Designing a minibinder against a Ktedonobacter dienelactone hydrolase domain-containing protein

Target sequence: MSATWPRSWRRRAFVVAVPDLYHGKIVTEPNEAQKMVMMIGGNIDKAAREIIGALETVKAMPNVDPKKLGIMGFCVGGMMTFVVASRYADLGAVVPFYPGGYDPTPEAVAQVNAPVLAFFGRKDDSIPMEQVDKIEKLYRAAGKDYTAKVYDAGHAFINPDHGMGNEQAAAEAWPLAVNFLKEKLT

Starting binder: VPSFVESSTVVLIVPADVPEDEPNKLKVYEFRKSNGVSMRAYIGDDDDDEDDDEKLKEAIKLAIKESR

Modelled complex:
């Protein structure tokens, strides 16, 4: 596979890929969705290996810049972006949304070197503000590039279609997340 | 609780170069691999405007939706 070639007027694009953490299962019922959340949270090492394997697959694609990999995630997927960032050195941007179940040690935080822009809901019962502040304190104490944005919204606020969404918070968060990705990865 | 399914995913966003001899159009590729990765590509112009930001956002949303 050829390396990236200097060409006049080459255009930048993004590959956007989603690892199949559900192993081919299509989940449309709340009970089945909760089971998948518990499966991932019950074996974070397996989920992390699957995500890292997907990163390696994308990194091997033609015309991809292997040093500028971005990761975004939601709920337990948001927690997994942090876990992957503590284990995988080639990330250039990490964007967790309401990272359910994330409770890092100082040792894990020390391993995260990628810049992080994290999004939280103040009304999120699964991630109290005490936890949001604890995470930020750990990252700042370790001298990491970490920014937290907190909205007056509940869990899953980015998805306006399901009664849990918050249209104002989502409209504010999306431009910040996209701009962060473009800034850090290009 | 369908937002849990959507909220429980991970998205990889990786910059790529498009050769100039390719069509100058937004491309969306559905790509499924035996290792469980679904992919889309968004091709942005060199012009910095709000349409490019919206295109990346929409590519991310589409990739999440199609991964189910």

All structures and binding changes described here come from computation, and none has been observed in an experiment.

1. The starting binder is the first reference. Its loop residue T9 hydrogen-bonds to target F74, backbone to backbone. What does T9E do? Prediction: affinity stays about the same. Glutamate keeps that bond, which needs no particular side chain, and adds contact with target V18. Elsewhere, binder D17 loses its salt bridge to target R12.

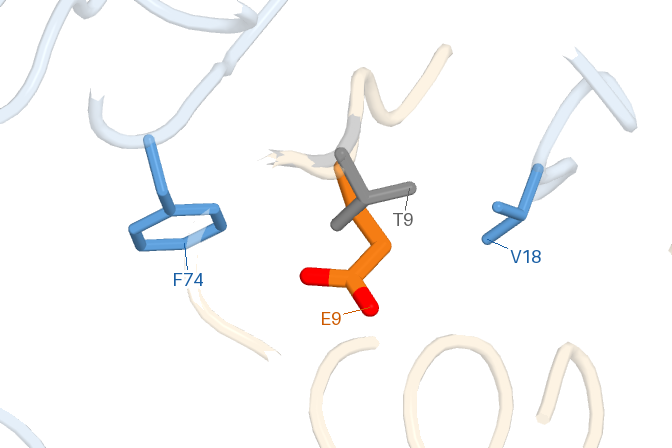
T9E beside target V18 and F74, with the old side chain gray, the new one orange and target residues blue. These views use one predicted model apiece and draw its polar contacts as dashes; the text counts only contacts that most of the models share.

2. In the binder's first strand, I13 lies against target F14, L181 and L185 and bonds to the backbone of target G70. How does I13L compare? Prediction: it ranks level with the reference. Leucine retains the G70 bond and touches only L181, so the other contacts seem dispensable here.

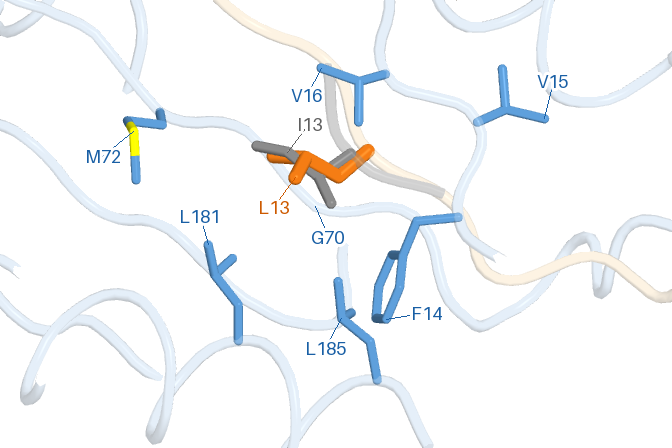
I13L with target F14, V15, V16, G70, M72, L181 and L185.

3. Binder loop residue S8 rests on target Y22. Does S8N change the interaction? Prediction: the modelled strength hardly moves. Asparagine meets target V76 instead, apparently an even exchange, and the reference is kept.

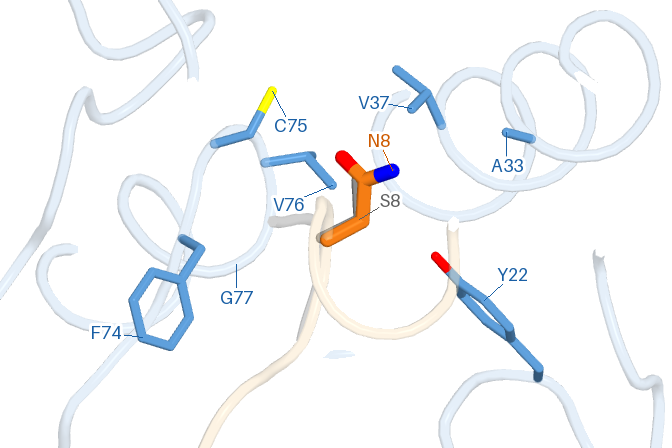
S8N among target Y22, V37 and F74 to G77.

4. In the binder's first strand, V14 contacts target V58, V64 and L69, and P15 contacts target F14, K68 and L185. Binder helix residue K57 leans on target W174. What follows from V14A, P15R and K57A together? Prediction: affinity increases, and this variant becomes the reference.

A14 gives up the side-chain contacts but keeps its backbone bond to target V15, while A57 touches target V178. R15 reaches target R12, K68, L185 and T186 and adds a backbone bond to K68. Unlike proline, arginine has a backbone NH to donate, which may outweigh the nearby positive charge of R12. No single replacement can be credited.

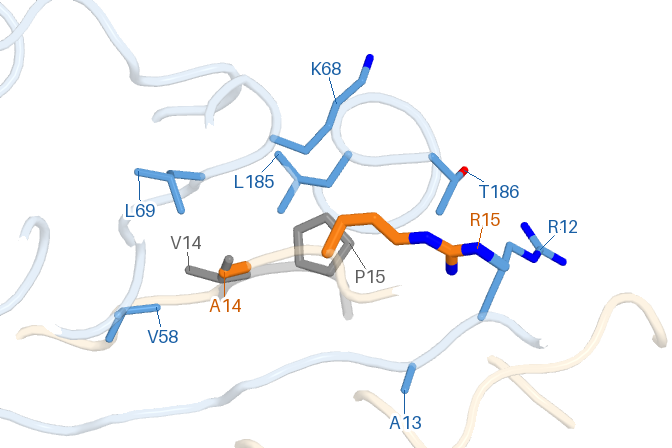
P15R and V14A with target R12, A13, V58, K68, L69, L185 and T186.

5. Binder R32 sits in a loop without lasting target contact. What is the effect of R32Y? Prediction: no appreciable change in affinity. Tyrosine finds no stable partner either, which probably explains why exchanging a charge for a ring matters so little.

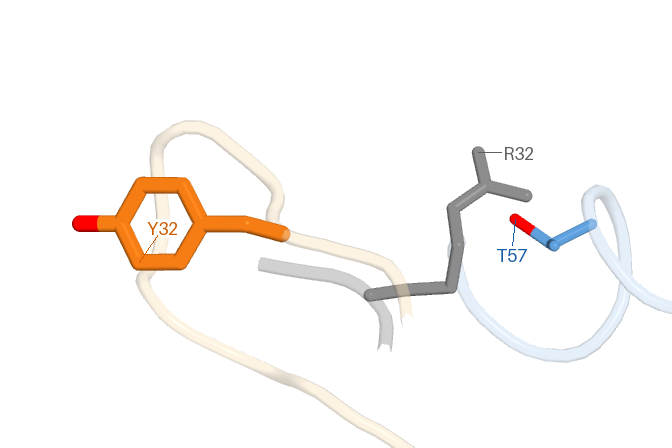
R32Y near target T57.

6. G44, in the binder's third strand, pairs with the backbone of target F14. How does G44V fare? Prediction: the modelled interaction gets stronger, and V44 is carried into the reference. Valine preserves the pairing and adds side-chain contact with F14. It also favors strand geometry much more than flexible glycine does, so it may steady this segment.

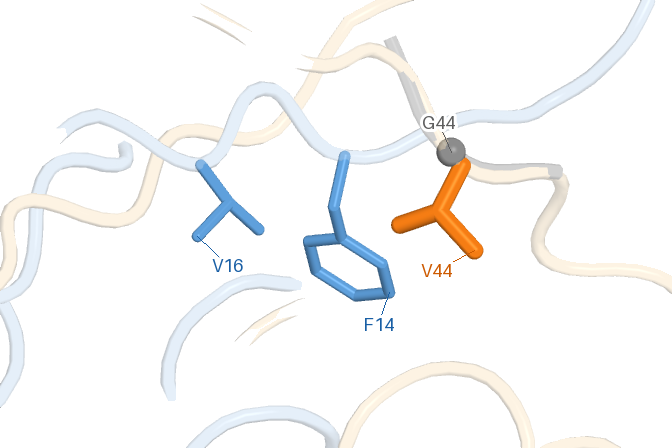
G44V next to target F14 and V16.

7. Binder loop residue E6 only grazes target F74. Does shortening it through E6D matter? Prediction: the replacement is expected neither to help nor to hurt. Aspartate keeps the charge and merely brushes target Y22 and F74, suggesting that little depends on this side chain's length.

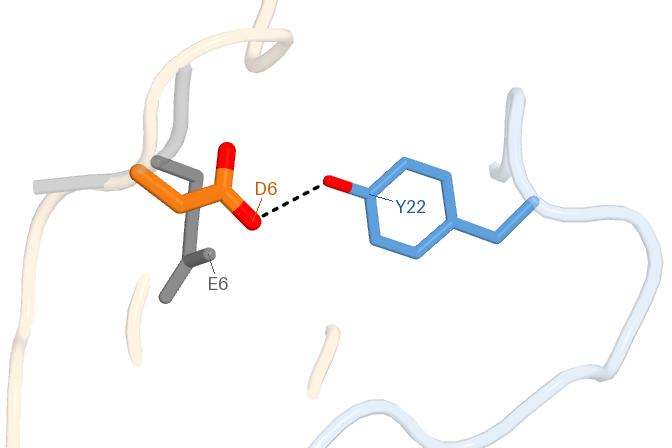
E6D near target Y22.

8. Binder D17, in the first strand, makes backbone hydrogen bonds with target R10 and N63. Binder F31, in the second strand, touches target T57, and binder loop residue V37 touches target P19 and E50. What happens with D17E, F31V and V37G combined? Prediction: the variant ranks alongside the reference and is not adopted. E17 forms salt bridges with target R7 and R10, V31 still meets T57, and G37 loses contact. Gains and losses may cancel, but they cannot be separated here.

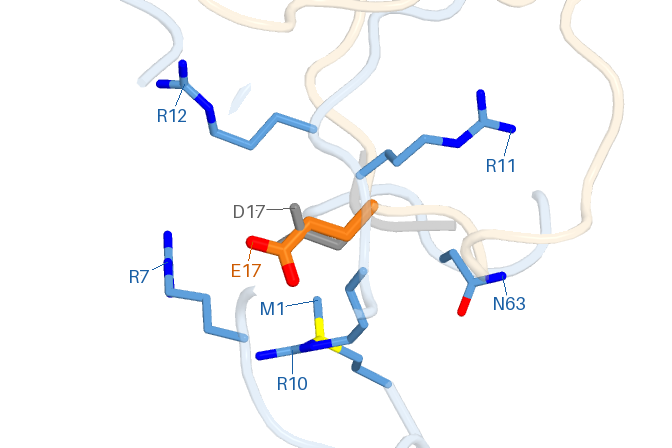
D17E with target M1, R7, R10, R11, R12 and N63.

9. Binder helix residue A63 has only marginal contact with target V16 and V18. What comes of A63R? Prediction: affinity is essentially unchanged. Arginine settles against V16, while binder V44 loses its side-chain contact with target F14. A nonpolar valine offers arginine's charge no partner, which may limit any benefit.

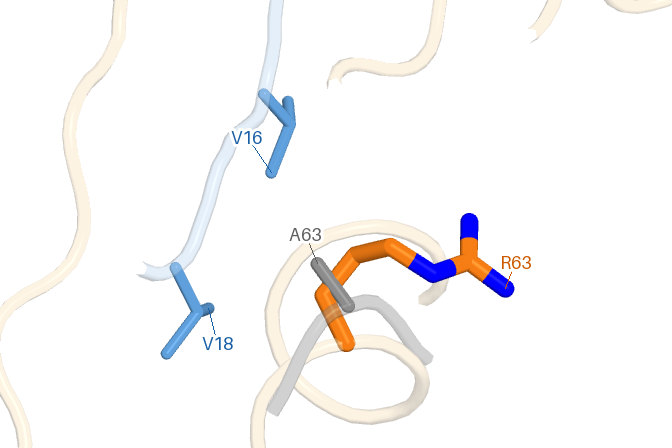
A63R beside target V16 and V18.

10. Binder I13 occupies the nonpolar patch of target F14, L181 and L185. In a binder loop, E22 makes a backbone hydrogen bond to target R11, which binder N24 scarcely reaches. How do I13M, E22D and N24S perform together? Prediction: the modelled interaction is about as strong as before. Methionine contacts target F14, V16, G70 and L181 and keeps the G70 backbone bond, while D22 and S24 make no lasting contact. Together with I13L, this suggests that position 13 accepts several nonpolar shapes.

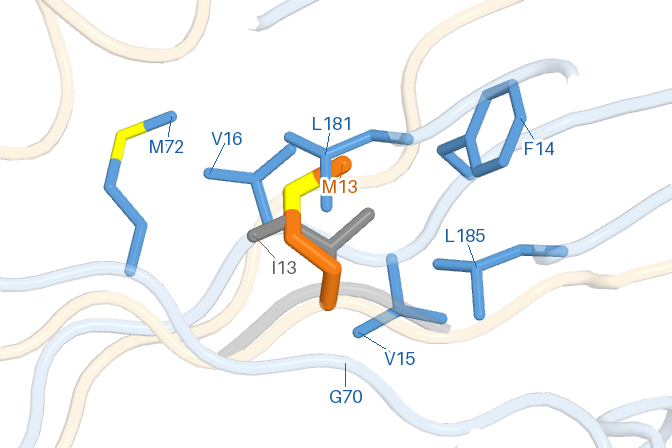
I13M with target F14, V15, V16, G70, M72, L181 and L185.

11. The reference still has F31 against target T57. What does F31V do on its own? Prediction: its rank is about the same. Valine maintains the T57 contact, so an aromatic ring appears unnecessary.

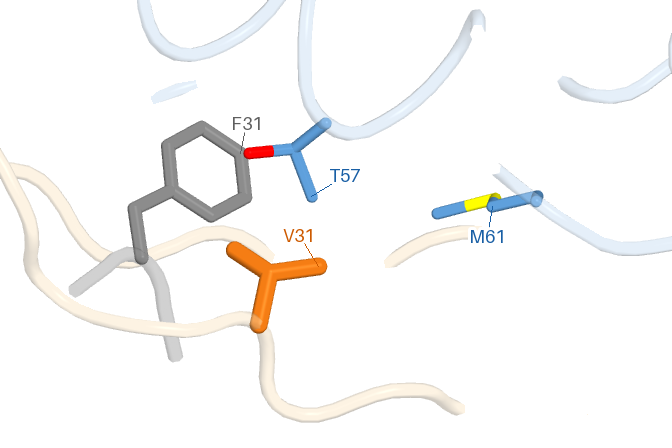
F31V near target T57 and M61, with the old binder laid onto the new pose.

12. Binder loop residue S38 pairs with the backbone of target D20. Does S38R alter affinity? Prediction: there is no meaningful shift. Arginine keeps the backbone bond but forms no salt bridge with D20. Opposite charges on neighboring residues do not guarantee that their side chains meet.

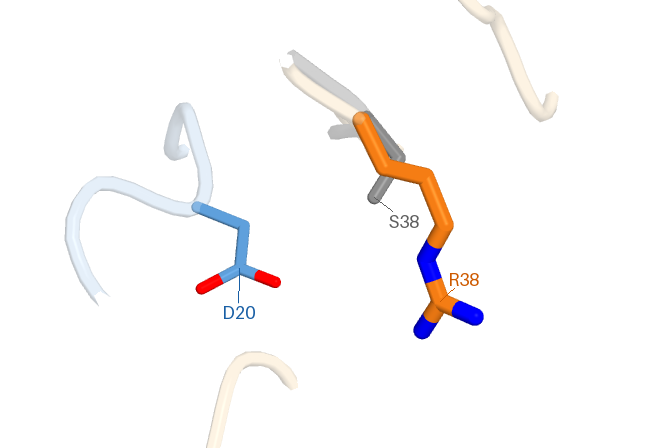
S38R beside target D20.

13. Binder helix residue L56 nestles against target F14, V178 and K182. What about L56I? Prediction: affinity holds steady. Isoleucine reaches the same residues, and its similar size and nonpolar character probably make it an equivalent fit. The reference keeps leucine.

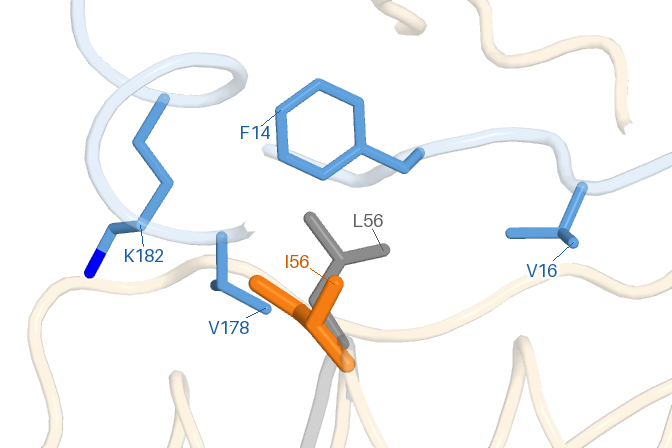
L56I with target F14, V16, V178 and K182.

14. Next along the binder helix, A57 now only skims target V178. What does A57N bring? Prediction: the replacement is expected to enhance affinity, and it joins the reference.

Asparagine rests on V178 and hydrogen-bonds to target W174. A compact amide plausibly suits this spot because it can accept a bond from the tryptophan ring's NH, which neither alanine nor the original lysine side chain can do. The binder's N-terminus also gains contacts with target I158, A170 and W174. Binder V44 loses its side-chain contact with target F14, so that contact may not be the main reason G44V is favored.

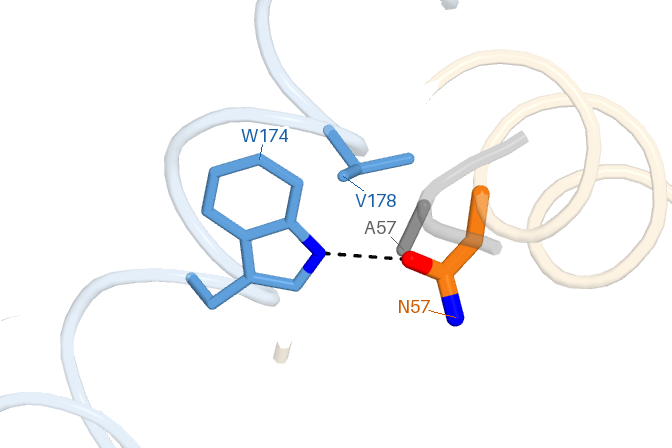
A57N with target W174 and V178.

15. In the current reference, binder T9 both lies against target F74 and bonds to its backbone. How does T9E fare in this setting? Prediction: affinity decreases, so threonine stays. Glutamate again keeps the backbone bond and touches target V18, but the packing against F74 goes. Binder P2, F4 and S7 also lose contacts with target I158, N159 and C75, respectively. The same replacement is neutral in the starting binder, perhaps because T9 there has no F74 packing to lose.

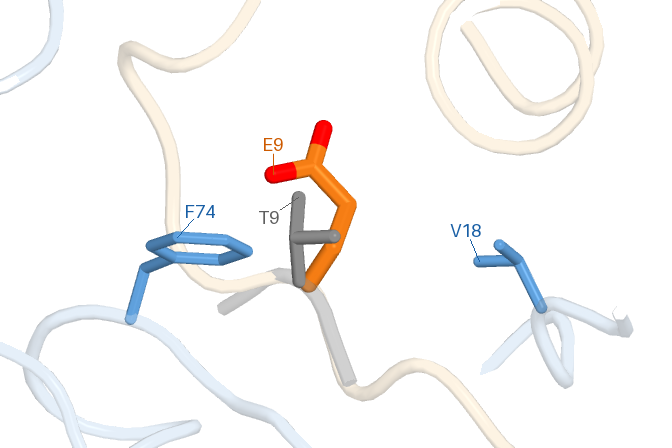
T9E with target V18 and F74.

16. In the binder's first strand, A16 pairs with the backbone of target A13 and contacts target A13, N63 and V64. What is the result of A16R? Prediction: the variant ranks lower and is set aside. Arginine keeps those interactions, touches target V15 and bonds to the backbone of target P62. However, binder I43 loses contact with target V15, and binder D46 loses a backbone hydrogen bond to target R12. The bulky side chain may displace the binder's third strand, costing more than it adds.

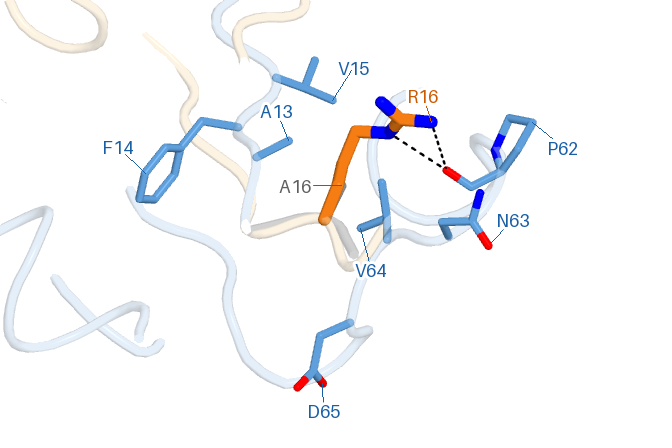
A16R among target A13, F14, V15 and P62 to D65.

The best design is the reference from variant 14, which differs from the start by V14A, P15R, G44V and K57N. It ranks far higher than the starting binder, and its interface is predicted with confidence.

Final binder: VPSFVESSTVVLIARADVPEDEPNKLKVYEFRKSNGVSMRAYIVDDDDDEDDDEKLNEAIKLAIKESR

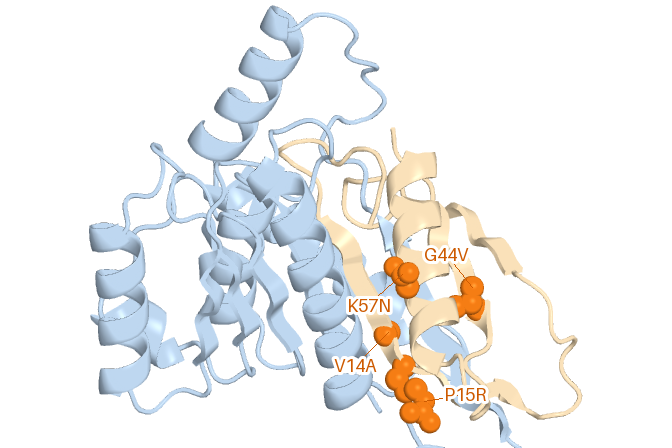
The final complex, with the target pale blue, the binder pale orange and the side chains that differ from the start as orange spheres.

What does this target want from a binder? The predictions favor extensive backbone pairing. Binder residues 9 to 18 bond to the target stretches spanning R11 to A17 and N63 to F74, while binder Y42, V44 and D46 pair with target V16, F14 and R12. Nonpolar side chains accompany the pairing: binder V10 and L12 against target I51, L55 and I71, and binder L56 and I60 against target F14, V16, W174 and V178. Of these, only position 56 is varied, and it accepts isoleucine. Position 13 likewise tolerates isoleucine, leucine or, in combination, methionine.

The clearest individual preferences are for a strand-forming valine over glycine at binder position 44 and a compact hydrogen-bonding asparagine at 57, facing target W174. Alanine at 14 and arginine at 15 are supported only as part of a combined change.

The predictions argue against bulky arginine in place of the small alanine at binder position 16, and against glutamate at 9 once threonine lies against target F74. The replacements tried at binder positions 6, 8, 31, 32, 38 and 63 make little difference. A new contact is not enough to raise predicted affinity, and it is best judged together with what the rest of the interface loses.